# Designing a minibinder for a DUF86 domain-containing protein

An exposed phenylalanine marks the binding site on the target, a DUF86 domain-containing protein, offering a partner both an aromatic ring and a backbone for hydrogen bonding.

Target: MKNDVVYLKHIRDAMRKIIRYISGKSKEDFLKEELLQDGVIRQLEVIGEAVKNLSFRITLEHPEIPWKGMAGLRDILIHKYNKIDLERVWKIVSEDIPKTLERIERLLERM

Starting binder: MKEMTPKEREFFNFMQRRMDEFDELFRRGDEAGEAALARRVAALVRKNFGAEFVERFYEKHGDLR

In silico complex, binder last:
Amino acid sequence: MKNDVVYLKHIRDAMRKIIRYISGKSKEDFLKEELLQDGVIRQLEVIGEAVKNLSFRITLEHPEIPWKGMAGLRDILIHKYNKIDLERVWKIVSEDIPKTLERIERLLERM
Amino acid sequence: MKEMTPKEREFFNFMQRRMDEFDELFRRGDEAGEAALARRVAALVRKNFGAEFVERFYEKHGDLR
């Protein structure tokens, strides 16, 4: 609990970075640009690691935030580094990250 | 490291399965389903465990990850 705010802010900041990195980019742009891919993937790893440091209280009290999905991002990226599914990454960052960020920000406002 | 009693493990496992259900509804964009599940979970937790048990669970285990 006492470190939860720190980790939630790390998650928020990483999600904000992802949104900024892909701003104005199409899926086709993302699939071609290796530096953009690396930057996004690094932030997804930051998110997955930070989520694993959150307490049971925060994660069980706020099931509307997809904690397990976020933690699973790190495991997928680490175990598939030779065969990263970039289309799946694009779907996550373009569709799921904005919704999740909104929910993270609302949680932080109440803390 | 504190061990969970059978009832504490039952609560923890119940909540883990509910989180899996929330994640699936999130993935599908089913916001009405998320709201309905939240109400059902609150009712089941109150009925099967009660507020005092839940408070003590979090006092004992809440900082684990």
């Amino acid at each position: 609990m006492k470190n939860d705010v720190v980790y939630l802010k790390h998650i928020r900041d990483a999600m904000r970075k992802i949104i900024r990195y892909i701003s104005g980019k199409s899926k086709e742009d993302f699939l071609k640009e290796e530096l953009l891919q690396d930057g996004v993937i690094r932030q997804l790893e930051v998110i997955g690691e930070a989520v694993k440091n959150l307490s049971f209280r925060i994660t069980l009290e706020h099931p509307e935030i997809p904690w397990k999905g976020m933690a699973g991002l790190r495991d997928i990226l680490i175990h598939k580094y030779n065969k990263i599914d970039l289309e799946r990454v694009w779907k996550i960052v373009s569709e799921d990250i904005p919704k999740t960020l909104e929910r993270i920000e609302r949680l932080l406002e109440r803390m | 490291m504190k061990e969970m009693t059978p009832k504490e493990r039952e609560f923890f496992n119940f909540m883990q399965r509910r989180m899996d259900e929330f994640d699936e509804l999130f993935r599908r964009g089913d916001e009405a389903g998320e709201a309905a599940l939240a109400r059902r979970v609150a009712a089941l937790v109150r009925k099967n465990f009660g507020a005092e048990f839940v408070e003590r669970f979090y006092e004992k285990h809440g900082d684990l990850r």

That residue, target Phe56, meets the first helix and tail of a 65-residue, three-helix binder. All structures and binding effects here are inferred by computation, not observed. Each round changes the parent sequence, meaning the best design so far, and is compared with it.

## 1. Positions 22, 58 and 62

What happens when the binder changes Phe22 to Leu, Tyr58 to Ile and Gly62 to Glu?

Predicted affinity falls sharply. In the parent, Phe22 rests on target Pro63, Tyr58 covers target Arg57, Leu60 and Glu61, and Gly62 hydrogen-bonds to the target backbone. The variant has no reliable pose, and no single change can be blamed.

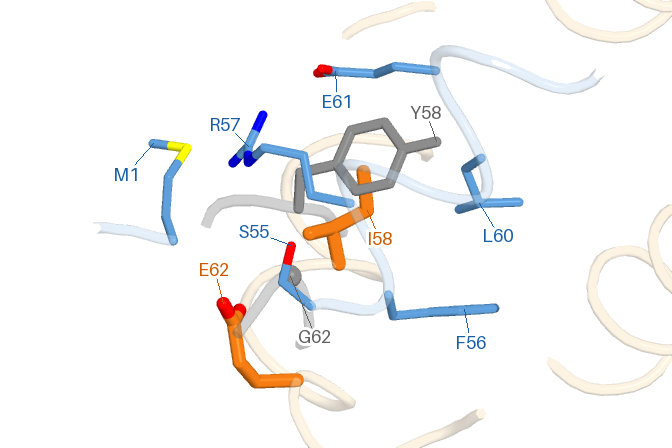
Tyr58 to Ile and Gly62 to Glu (old side chains gray, new orange) near target Phe56, Arg57 and Leu60 (blue). The close-ups each come from a single predicted structure, whose polar contacts are dashed; some don't hold up in repeat predictions, and the text doesn't count them.

## 2. Positions 20 and 34

How does the binder fare with Asp20 to Glu and Glu34 to Phe?

It is predicted to bind far worse and cannot be placed confidently. The original acids form salt bridges with target Lys68 and Arg103, respectively. Lengthening one and removing the other's charge may disturb both pairings.

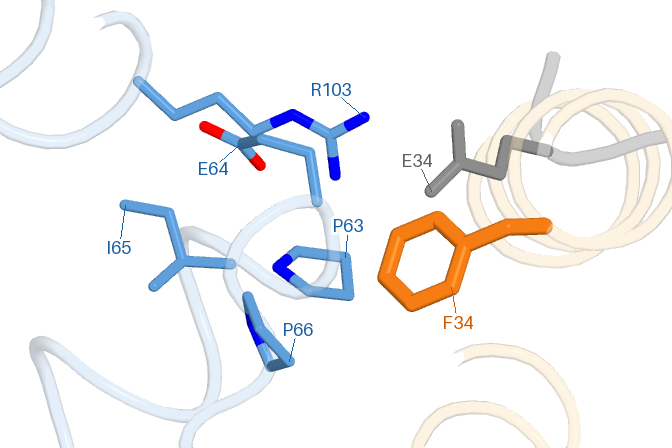
Glu34 to Phe near target Pro66 and Arg103.

## 3. Positions 20, 58 and 65

What about Asp20 to Pro, Tyr58 to Gln and Arg65 to Glu?

These changes are predicted to weaken binding greatly, leaving the pose uncertain. Proline removes the charge facing target Lys68 and may distort the first helix. The binder also gives up the Tyr58 ring and the arginine lying against target Asn53.

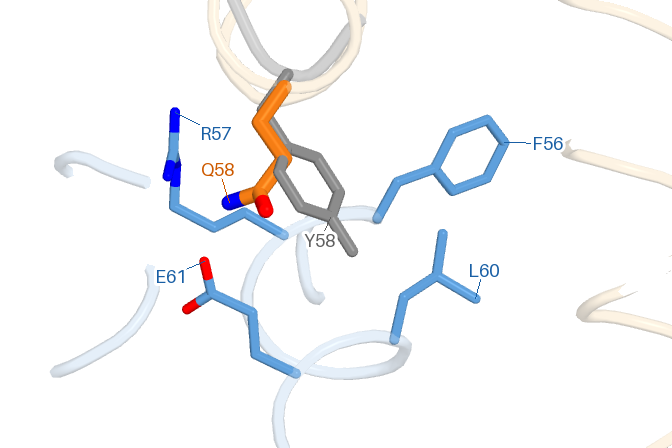
Tyr58 to Gln, overlaid on the parent's pose, near target Arg57, Leu60 and Glu61.

## 4. Positions 15 and 34

Do Met15 to Asp and Glu34 to Gln help or hurt?

Predicted affinity drops steeply, and no dependable pose emerges. Binder Met15 touches target Leu60, a nonpolar neighbor that probably suits aspartate poorly, while neutral glutamine cannot keep the salt bridge to target Arg103.

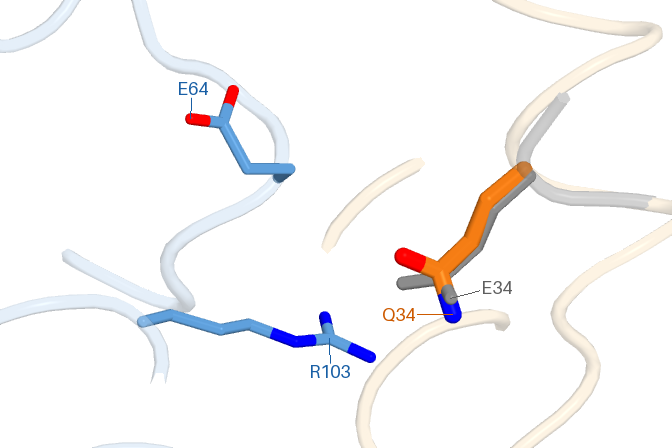
Glu34 to Gln, overlaid on the parent's pose, near target Glu64 and Arg103.

## 5. Positions 16, 22 and 64

What follows from Gln16 to Pro, Phe22 to Tyr and Leu64 to Tyr?

The variant is predicted to bind much worse. The original residues contact target Lys68, Pro63 and Phe56, respectively. A proline within the helix is a plausible cause, but there is no trustworthy pose to check.

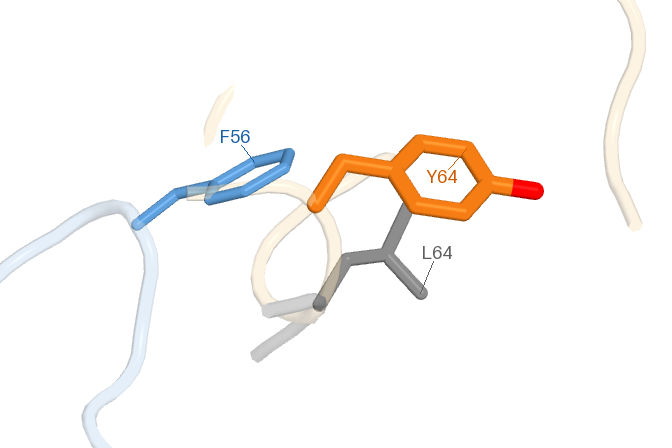
Leu64 to Tyr, overlaid on the parent's pose, beside target Phe56.

## 6. Positions 23 and 58

How do Asp23 to Glu and Tyr58 to Arg affect the binder?

They are predicted to weaken binding, and the new contacts are uncertain. Extra length may spoil Asp23's hydrogen bond to the backbone of target Gly69, and arginine would bring a like charge toward target Arg57.

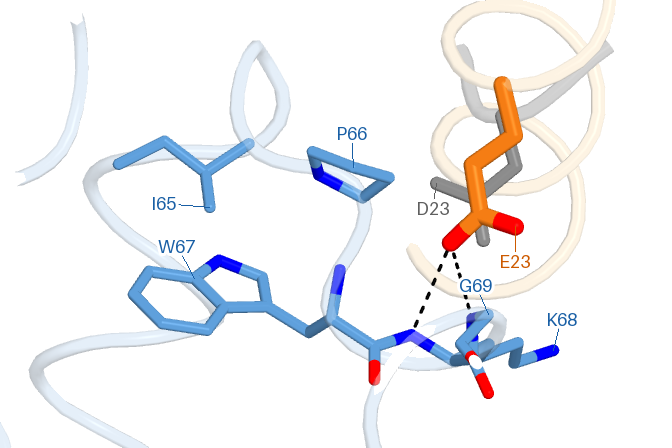
Asp23 to Glu near target Pro66, Lys68 and Gly69.

## 7. Positions 19 and 62

What do Met19 to Leu and Gly62 to Ala bring?

Predicted affinity stays about level. Leu19 keeps target Lys68 and trades Trp67 for Leu60 and Pro63. Ala62 loses glycine's backbone bonds, and Tyr58 leaves target Glu61. New contacts may compensate, including salt bridges from binder Glu31 and Glu55 to target Arg103 and Arg57. The parent sequence stands.

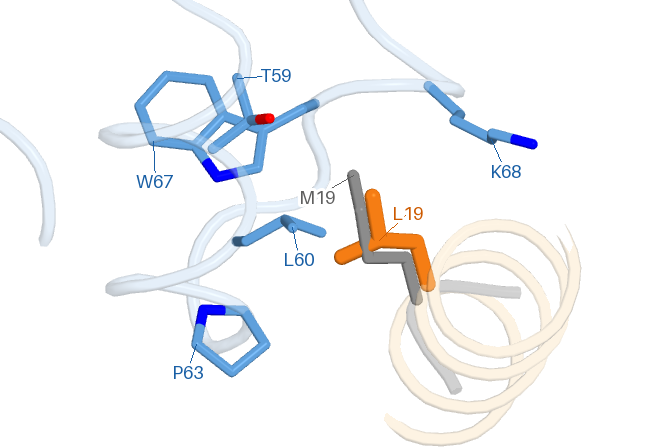
Met19 to Leu among target Leu60, Pro63, Trp67 and Lys68.

## 8. Positions 61, 62 and 64

What if the changes are His61 to Met, Gly62 to Leu and Leu64 to Met?

Predicted binding is far weaker, with no settled pose. All three original residues meet target Phe56, although His61 only grazes it. Leucine may be too bulky for the close backbone approach that glycine allows.

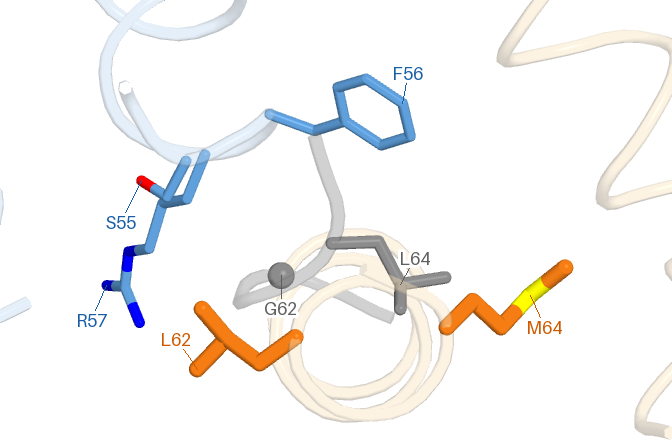
Gly62 to Leu and Leu64 to Met beside target Ser55, Phe56 and Arg57.

## 9. Positions 11 and 45

Where do Phe11 to Tyr and Val45 to Lys lead?

Predicted affinity rises sharply. Neither original residue touches the target consistently, but Tyr11 now hydrogen-bonds to target Glu61 and Lys45 forms a salt bridge with it. Engaging this acid apparently outweighs lost backbone hydrogen bonds at binder Gln16 and Asp23. Both changes enter the parent sequence.

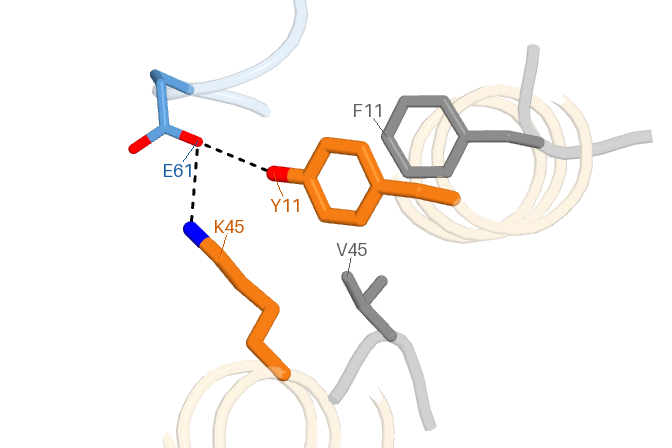
Phe11 to Tyr and Val45 to Lys around target Glu61.

## 10. Positions 16, 23 and 64

What comes of Gln16 to Met, Asp23 to Gln and Leu64 to Glu?

Together they are predicted to strengthen binding, and all carry forward. Met16 stays against target Leu60 but loses a hydrogen bond to Lys68. Gln23 leaves target Pro66 to brush Lys68 and Gly69, while Glu64 preserves the packing and backbone bond with target Phe56. These contacts do not explain the gain.

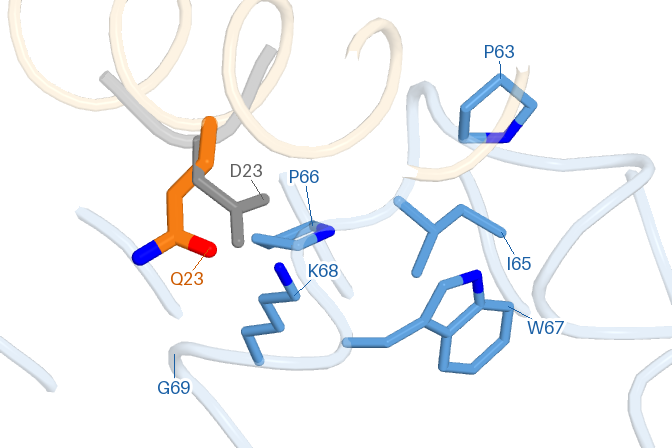
Asp23 to Gln near target Pro66, Lys68 and Gly69.

## 11. Positions 58, 62 and 64

How does the binder respond to Tyr58 to Glu, Gly62 to Tyr and Glu64 to Tyr?

It is predicted to bind far worse, with no credible placement. Glutamate may repel target Glu61, to which Tyr58 hydrogen-bonds in the parent, and the new rings may crowd the backbone pairing around target Phe56.

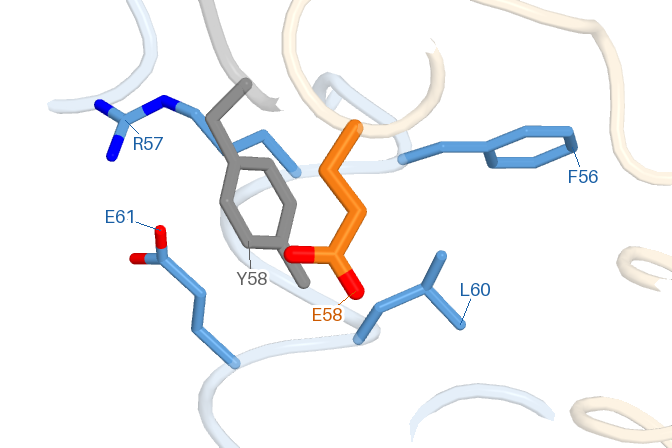
Tyr58 to Glu near target Arg57, Leu60 and Glu61.

## 12. Positions 1 and 65

What is the effect of Met1 to Pro and Arg65 to Gln?

Predicted binding is essentially unchanged, so neither is kept. Binder position 1 lacks a steady contact either way, and Gln65, like arginine, touches and hydrogen-bonds to target Asn53. Binder Asp63 gains a bond to the backbone of target Met1 without evident benefit.

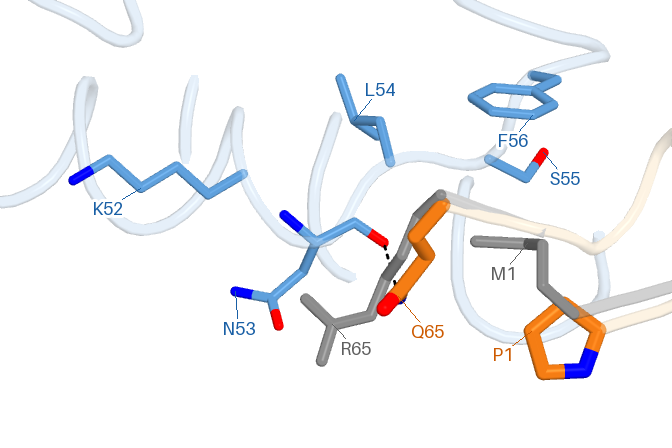
Arg65 to Gln and Met1 to Pro, with target Asn53 and Phe56.

## 13. Positions 23 and 26

Which way do Gln23 to Met and Phe26 to Tyr move the design?

Predicted affinity falls. Met23 leans on target Lys68, while Tyr26 keeps phenylalanine's packing and adds hydrogen bonds to target Thr100 and the Asp96 backbone. The contacts leave this loss unexplained, though burying a hydroxyl can cost more than its bonds repay.

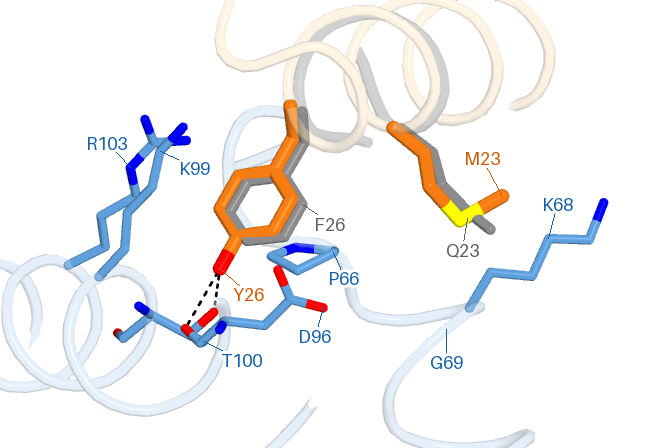
Phe26 to Tyr and Gln23 to Met near target Lys68, Asp96 and Thr100.

## 14. Positions 3 and 65

What happens with Glu3 to Asn alongside Arg65 to Gln?

The variant is predicted to bind about as well as the parent sequence, which stays. Binder position 3 has no lasting contact before or after, and Gln65 again holds target Asn53.

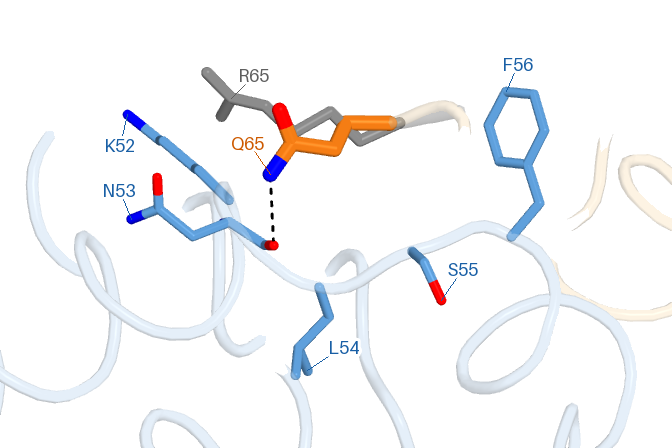
Arg65 to Gln beside target Lys52 and Asn53.

## 15. Positions 10, 46 and 65

How about Glu10 to Ala, Arg46 to Ala and Arg65 to Gln?

Predicted affinity hardly moves, and none is retained. Both alanines replace residues without stable target contacts. Gln65 lies against target Lys2 and Asn53 without arginine's hydrogen bond, suggesting that bond is dispensable.

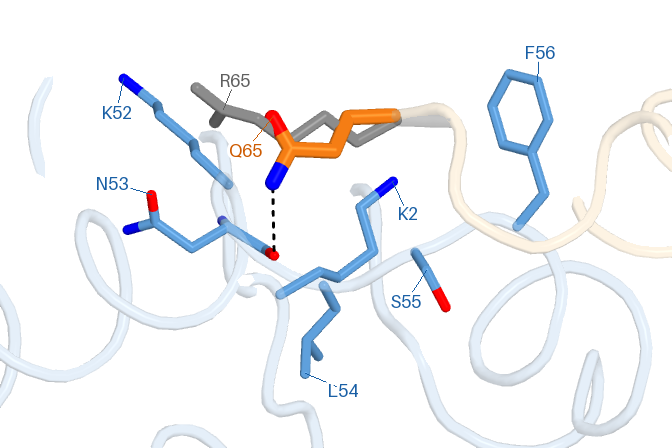
Arg65 to Gln near target Lys2 and Asn53.

## 16. Positions 4 and 18

What do Met4 to Ala and Arg18 to Val do?

The pair is predicted to strengthen binding and joins the parent sequence. Val18 nestles against target Pro63, which arginine only skims. Ala4 gives up a faint touch on target Phe56, and binder Met16 leaves target Leu60. A compact nonpolar group plausibly suits the proline ring, though neither change is tested alone.

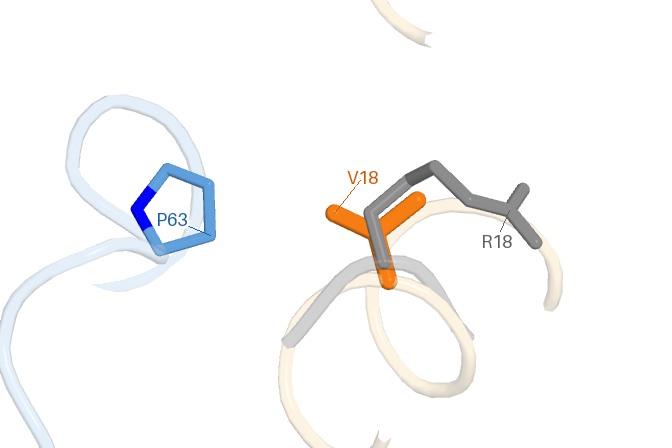
Arg18 to Val beside target Pro63.

## What this target wants

The best design combines rounds 9, 10 and 16 and is predicted to bind far better than the start, with a confidently modelled interface.

Final binder: MKEATPKEREYFNFMMRVMDEFQELFRRGDEAGEAALARRVAALKRKNFGAEFVERFYEKHGDER

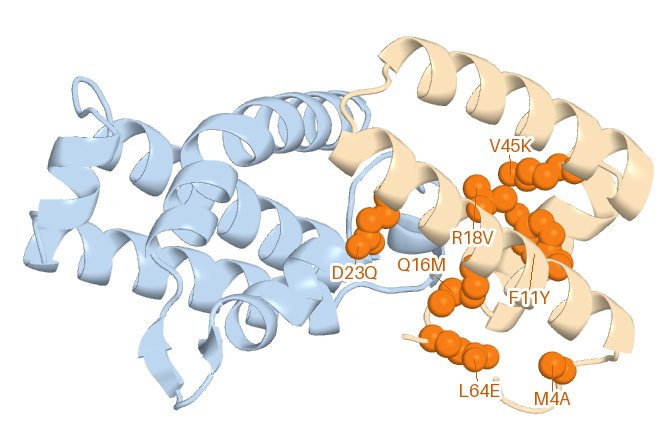
The final complex, with the target pale blue, the binder pale orange and side chains that differ from the start as orange spheres.

The predictions favor a largely nonpolar face on the binder's first helix. Phe12 and Met15 cover the target's Phe56 and Leu60 patch, Val18, Met19 and Phe22 surround target Pro63, and Phe26 lies against target Pro66, Asp96, Lys99 and Arg103. Acids at binder positions 20 and 34 pair with target Lys68 and Arg103.

Farther along the binder, they favor aromatic Tyr58 and a small residue at 62, where glycine joins Glu64 in backbone bonding around target Phe56. Position 65 accepts arginine or glutamine. Tyr11 and Lys45 together give the largest predicted gain, although their contacts with target Glu61 do not persist in the final model.

The predictions discourage prolines within the first helix, bulk at 62, replacing Tyr58 and removing the paired acids. Each warning comes from combined changes, so the individual causes remain inferences.